Researcher: The binder, an antibody Fv, covers a glutamate-rich surface of strands and loops on a bacterial Rieske domain-containing protein.

Target: MSEYTKVASLSELSSGEMKMVTVDEEDILLANVGGTIHAVSDLCSHADASLSDGYIEEGEVECPLHGSRFNLATGEALNLPADEPLKVYEIKVEGDDILVRIT

Starting binder: VH: QVQLVQSGAEVKKPGASVKVSCKASGYTFTSYRIHWVRQAPGQGLEWIGYINPKYGSTYYNQKFKNRVTMTRDTSTSTAYMELSRLRSEDTAVYYCARREIIESASVYAFAIWGQGTTLTVSS VL: DIQMTQSPSSLSASVGDRVTITCKASQSITINGIKFLNWYQQKPGKAPKLLIYAASTLQSGVPSRFSGSGSGTDFTLTISPVQAEDFATYYCQQTLRAPYTFGAGTKLELK

Predicted starting complex, target first:
């Protein structure tokens, strides 16, 4: 059973911002969307590209390489060329701590 | 007022194609995806696909991907759905709907629908 | 694809009754407490009308006699008390991933 690990502070991730963190060799995109923290795999499922280098638009992230978009809550790939979802991480916020569960 | 107004009823023969229009008004057309849903007589709702009007990118239900094409014209704020190689099973009412997103939860919902376009495919 | 199984397919009720409609997804449609389930009302000849999104949140303008609950795979729409204008067909829809499938519908008829 995996435990939650602190990966960032809420104070360092304002609404509309995203950042990549690495936990146990997994690169995780953290995104703050309107006060809600989402955590998905940082690696675009179609191409070798970091999603944290892309763009957030509302509740979606756009890969900078080929423009595939993903739902930040579900990991759903929303347009080609990506057709595989991103891994979604279980997340909780305790005080200023952003915690992620690695499975 | 936000609304979607669809083109009128169509009658087609098997093997033909149909193109349904969905004209948006009352909002910034390029800011919201348009989804297409159909309903055969006496049946439930079936999701077909969507278009992102800003970029023209599309996503189709695998069931239709070889027969459906979705396009848009941003200058007239109009989305289109074309269905080819029609069969009698394609007889249905076709709806367009605007995707809402509940931003913080990334939840999609469909609050704004066109009035529907009836397609009859018969010999 | 995620299949949505709705029950019952039809039911009869009187004005003032409490009715319950269920919707079951073939896999969980809840992630991090967020529930990807919508409810719609449809009357003959009309487009569907959104009632509830995220399983339990009422759409603007929808009366509070409509309520939704559930998580994981099992979801419920409750109408209490039923009003004359509520006789219609009700659909659930999952929005976890495309195709955004609907249940087959539940027809609520006047007894």

Modeller: The structures and outcomes here are all computed, with none measured by experiment. HC and LC mark the binder's heavy and light chains, each numbered sequentially; residues without a chain label are the target's. Each trial mutates the best design so far, the incumbent.

Researcher: LC Asn32 in CDR-L1 hydrogen-bonds to the backbone of Tyr89 and Ile91. How would LC Asn32 to Trp change engagement?

Modeller: It greatly weakens predicted engagement, and no reliable pose emerges. The bulky indole probably cannot reproduce the small amide's backbone bonds.

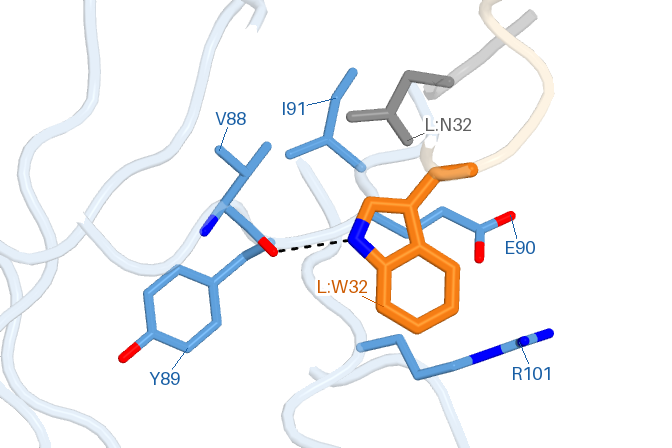
LC Asn32 to Trp, with the old side chain gray, the new one orange, and target residues including Tyr89 and Ile91 blue. The close-ups each come from a single predicted structure, whose polar contacts are dashed; the description keeps to bonds found in a majority of the models.

Researcher: LC Tyr100 in CDR-L3 lies against Glu76 and hydrogen-bonds to it. Does LC Tyr100 to Asn outperform the incumbent?

Modeller: No, it is predicted to underperform badly, with no dependable placement. Asparagine is likely too short to replace either contact.

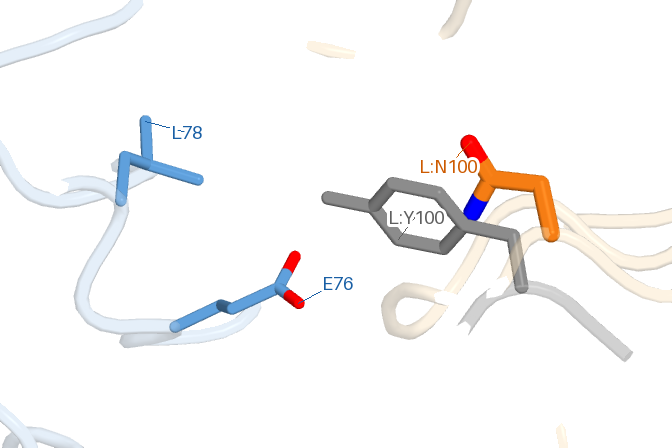
LC Tyr100 to Asn, beside target Glu76 and Leu78.

Researcher: HC Phe110 in CDR-H3 has no consistent target contact. HC Phe110 to Met would impair recognition. True?

Modeller: Not true; predicted recognition stays steady, although HC Ser106 stops resting on Gly59. Methionine also makes no lasting contact, which may explain the tolerance.

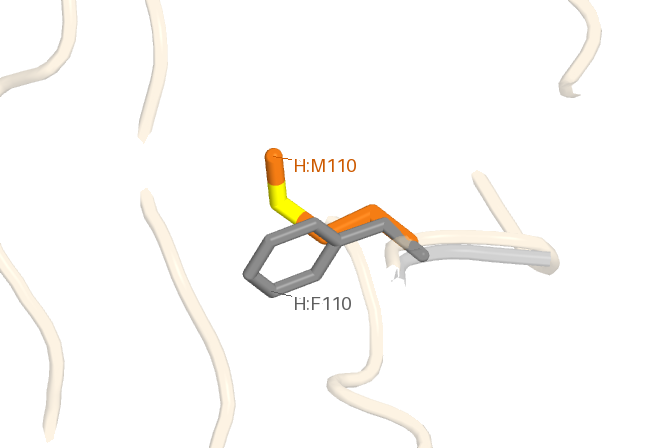
HC Phe110 to Met, with no target residue near enough to draw.

Researcher: If LC Asn32 to Arg replaces the amide bonded to Tyr89 and Ile91, which way does binding move?

Modeller: Sharply downward in the prediction, leaving the pose uncertain. As with tryptophan, a larger side chain seems unable to fit against that backbone.

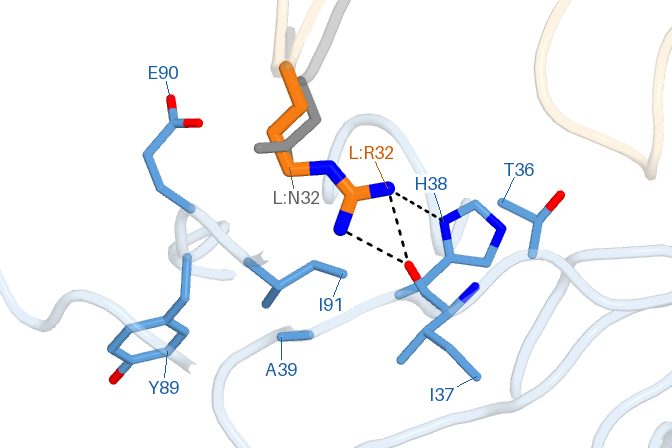
LC Asn32 to Arg, near target His38, Tyr89 and Ile91.

Researcher: LC Phe36 in CDR-L1 rests on Ala73 and Thr74. Should I prioritize LC Phe36 to Tyr?

Modeller: No, predicted binding falls. Tyrosine keeps Thr74 but loses Ala73, and HC Ser106 loses its packing against Gly59. The added hydroxyl may suit this small, largely nonpolar patch poorly.

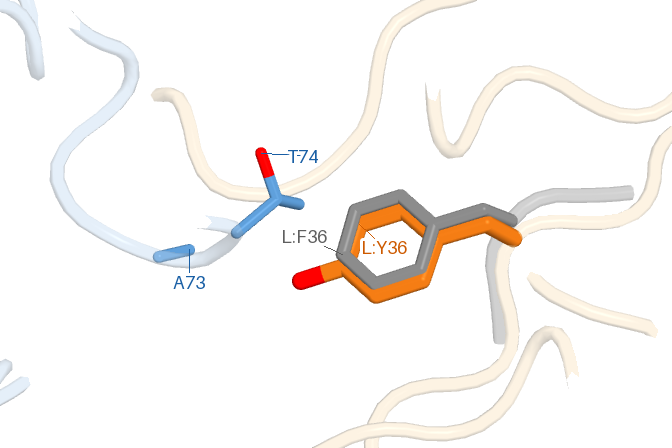
LC Phe36 to Tyr, beside target Ala73 and Thr74.

Researcher: Is LC Phe36 to Ala, removing the ring over those same residues, favourable?

Modeller: No, it is predicted to be very unfavourable, with no trustworthy pose. A methyl group presumably leaves the patch uncovered.

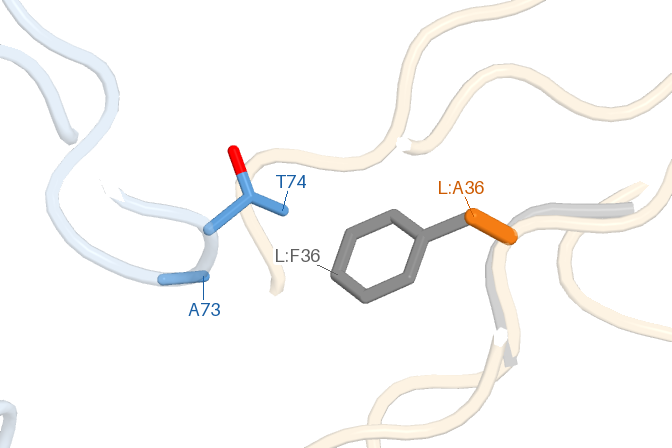
LC Phe36 to Ala, beside target Ala73 and Thr74.

Researcher: LC Ala98 in CDR-L3 hydrogen-bonds to Glu76 through its own backbone. How would LC Ala98 to Tyr change engagement?

Modeller: It weakens modelled engagement severely, and the placement becomes unclear. A large ring may crowd the loop away from Glu76, so size can matter even for a backbone contact.

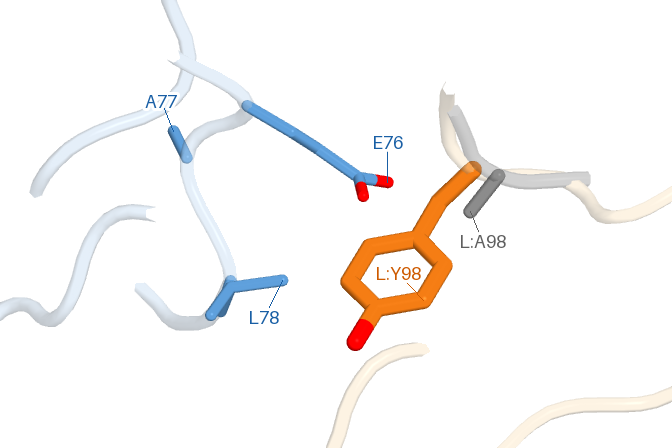
LC Ala98 to Tyr, overlaid on the incumbent's pose near target Glu76, Ala77 and Leu78.

Researcher: HC Arg99 in CDR-H3 forms a salt bridge with Glu60. Does HC Arg99 to His outperform the incumbent?

Modeller: No, they are predicted to perform alike. Histidine only grazes Glu60. The bridge seems dispensable, perhaps because HC Arg33 also pairs with that glutamate.

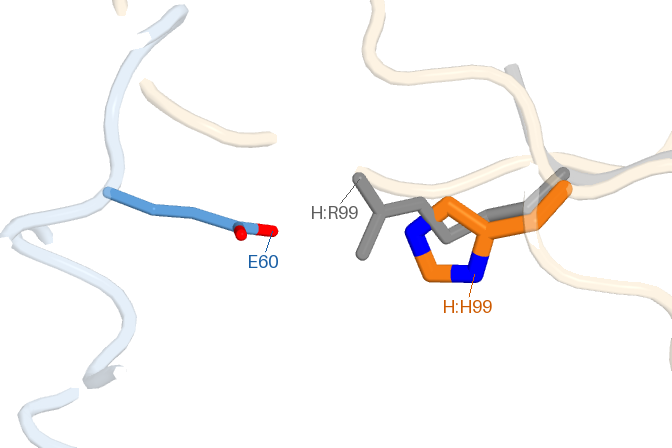
HC Arg99 to His, beside target Glu60.

Researcher: HC Ile101 in CDR-H3 leans on Glu58. HC Ile101 to Thr would impair recognition. True?

Modeller: Not true; computed recognition holds steady. Threonine hardly reaches Glu58, and HC Ser104 and HC Ser106 lose their hydrogen bonds to His38 and Gly59, respectively. HC Ala105 now meets Glu58, possibly compensating.

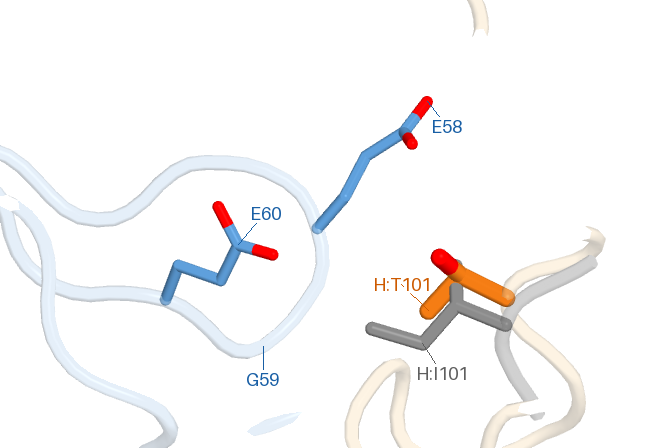
HC Ile101 to Thr, near target Glu58, Gly59 and Glu60.

Researcher: HC Arg33 in CDR-H1 pairs with Glu60 but sits near the positive Arg69. With HC Arg33 to Glu, which way does binding move?

Modeller: Downward, the prediction says. The new acid lies near Glu60, which also loses its hydrogen bond from HC Tyr108. Repulsion in place of a salt bridge probably outweighs a new contact between HC Tyr55 and Arg69.

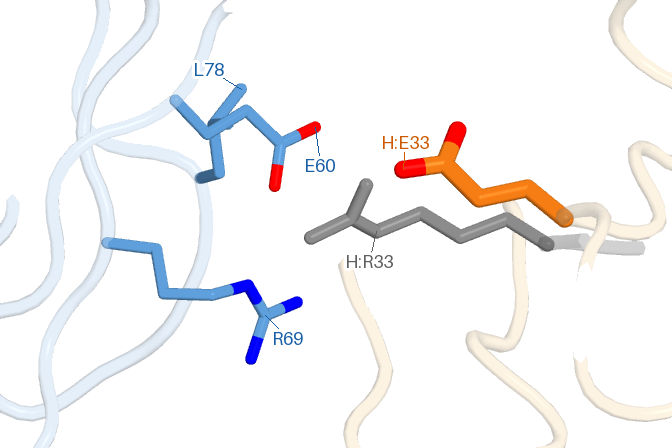
HC Arg33 to Glu, near target Glu60, Arg69 and Leu78.

Researcher: LC Ile34 in CDR-L1 just brushes His38 and Ala73. Should I prioritize LC Ile34 to Leu?

Modeller: No particular reason; expected binding is about unchanged, though some CDR-H3 contacts shift. Leucine brushes the same residues, suggesting that either isomer suits this peripheral spot.

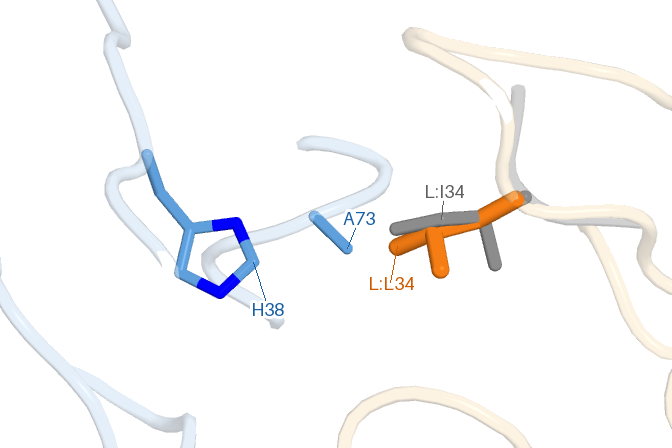
LC Ile34 to Leu, beside target His38 and Ala73.

Researcher: HC Ser106 in CDR-H3 nestles against Gly59 and hydrogen-bonds to its backbone, while its own backbone bonds to Asn71. Is HC Ser106 to His favourable?

Modeller: No, it is predicted to be unfavourable. Histidine trades those contacts for packing and a hydrogen bond at Thr36, while HC Ser104 loses His38 and HC Tyr108 leaves Leu78. The larger side chain probably displaces the loop.

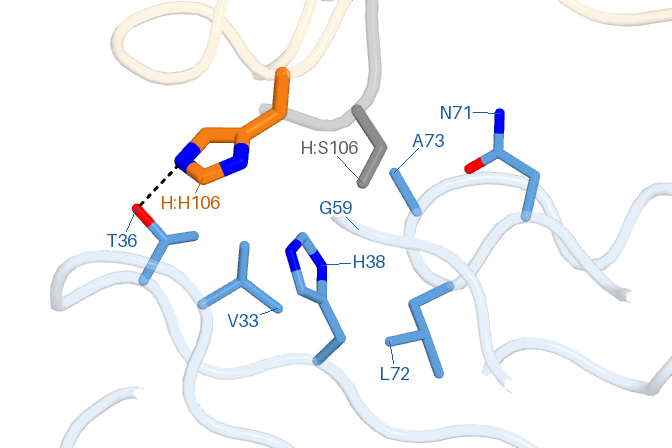
HC Ser106 to His, near target Thr36, Gly59 and Asn71.

Researcher: HC Tyr108 in CDR-H3 hydrogen-bonds to Glu60 and Asn71 and lies against Asn71 and Leu78. How would HC Tyr108 to Leu change engagement?

Modeller: It greatly weakens predicted engagement. Leucine holds no stable contact, HC Ser104 loses His38, and LC Ile31 loses Thr74. The site apparently needs tyrosine's combination of ring and hydroxyl.

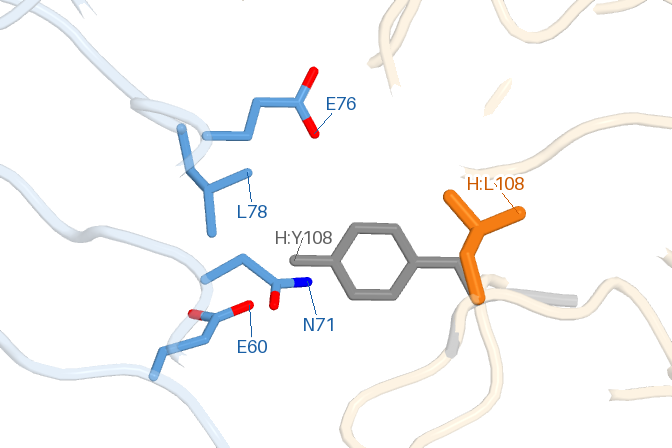
HC Tyr108 to Leu, near target Glu60, Asn71 and Leu78.

Researcher: Does LC Tyr100 to Met, replacing the tyrosine bonded to Glu76, outperform the incumbent?

Modeller: No, it is predicted to underperform by far, without a credible pose. Like asparagine, methionine lacks a rigid ring holding out a hydroxyl, which is likely what Glu76 favours.

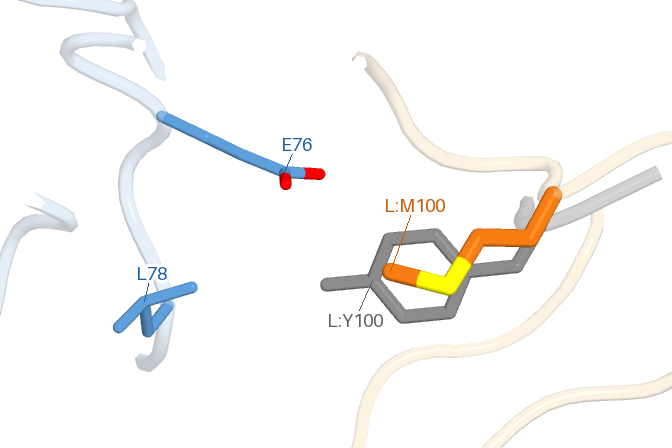
LC Tyr100 to Met, beside target Glu76 and Leu78.

Researcher: LC Leu96 in CDR-L3 sits against Thr74. LC Leu96 to Asp would impair recognition. True?

Modeller: True, predicted recognition is severely impaired and the pose is unresolved. Losing nonpolar packing while bringing negative charge to an acidic surface is the probable cause.

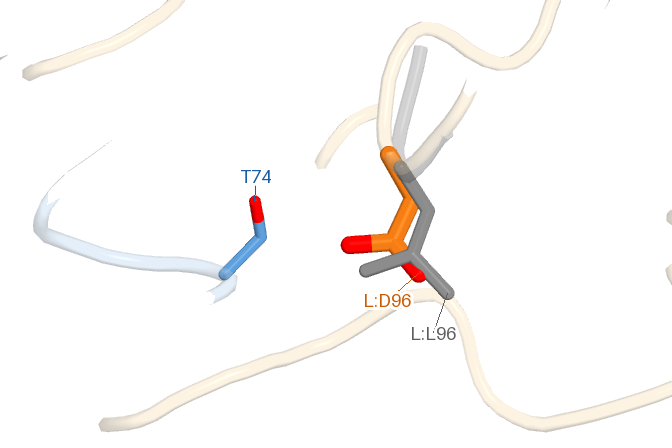
LC Leu96 to Asp, overlaid on the incumbent's pose beside target Thr74.

Researcher: If HC Ile101 to Tyr replaces the isoleucine on Glu58, which way does binding move?

Modeller: Strongly upward in the prediction, and this variant becomes the incumbent. Tyrosine covers Glu58 and Gly59, and HC Glu103 reaches Gly34, though HC Ser104 loses His38 and HC Ser106 loses Gly59. A broad ring plausibly covers the exposed glycine backbone as neither isoleucine nor threonine can.

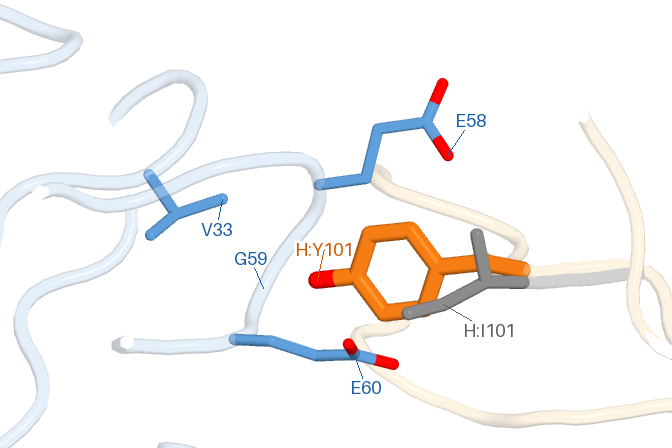
HC Ile101 to Tyr, near target Val33, Glu58 and Gly59.

Researcher: HC Glu100 in CDR-H3 makes no persistent target contact. Should I prioritize adding HC Glu100 to Asp?

Modeller: No particular reason; predicted binding stays level. Aspartate also stays clear of the target. HC Tyr101 gains Val33, and HC Tyr108 swaps its hydrogen bond with Asn71 for one with the Glu58 backbone, apparently an even exchange.

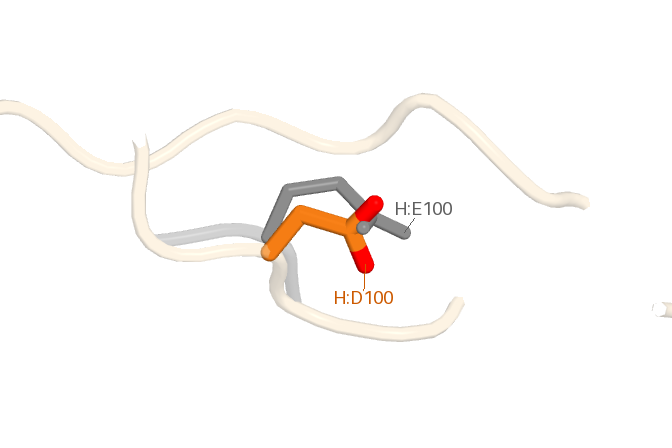
HC Glu100 to Asp, with no target residue near enough to draw.

Researcher: HC Ser57 in CDR-H2 only skims Asn79. Is HC Ser57 to Asp favourable?

Modeller: Yes, it is predicted to be favourable and is carried forward. Aspartate forms a salt bridge with Arg69 and presses against Asn79. HC Lys54 pairs with Glu57, and HC Tyr55 meets Arg69. These gains probably outweigh HC Arg33 again lying near Arg69.

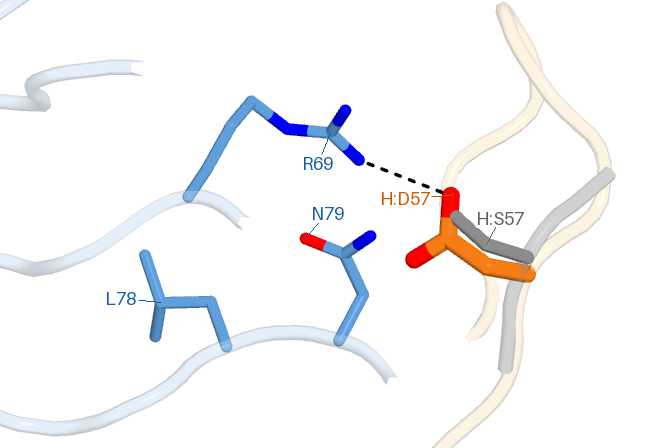
HC Ser57 to Asp, near target Arg69, Leu78 and Asn79.

Researcher: Which design is best overall?

Modeller: The one carrying HC Ile101 to Tyr and HC Ser57 to Asp. It is predicted to bind far better than the start, with a confidently modelled interface.

Its sequence: VH: QVQLVQSGAEVKKPGASVKVSCKASGYTFTSYRIHWVRQAPGQGLEWIGYINPKYGDTYYNQKFKNRVTMTRDTSTSTAYMELSRLRSEDTAVYYCARREYIESASVYAFAIWGQGTTLTVSS VL: DIQMTQSPSSLSASVGDRVTITCKASQSITINGIKFLNWYQQKPGKAPKLLIYAASTLQSGVPSRFSGSGSGTDFTLTISPVQAEDFATYYCQQTLRAPYTFGAGTKLELK

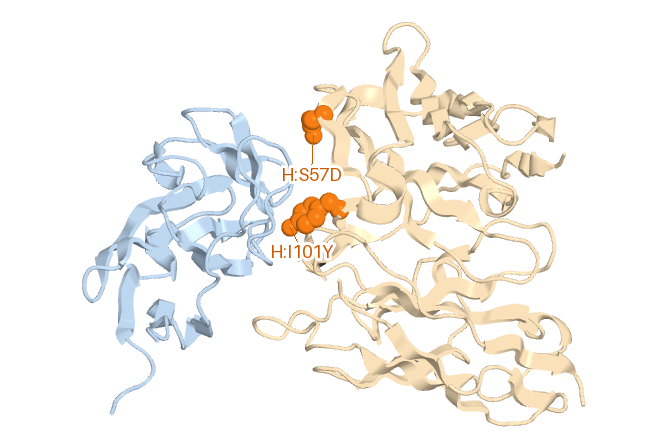
The whole final complex, with the target pale blue, the binder pale orange, and HC Asp57 and HC Tyr101 as orange spheres.

Researcher: What does this target want from a binder?

Modeller: On the light chain, the predictions favour a close fit: the compact amide of LC Asn32 against the backbone of Tyr89 and Ile91, nonpolar LC Phe36 and LC Leu96 around Thr74, and small LC Ala98 with the ring and hydroxyl of LC Tyr100 at Glu76. On the heavy chain, they favour aromatic HC Tyr101 over Glu58 and Gly59, HC Tyr108 at Asn71, and locally matched charges, with HC Arg33 facing Glu60 and HC Asp57 facing Arg69.

They disfavour bulk at LC Asn32, LC Ala98 or HC Ser106, a hydroxyl on LC Phe36, removal of the rings at LC Phe36, LC Tyr100 or HC Tyr108, and acids in place of HC Arg33 or LC Leu96.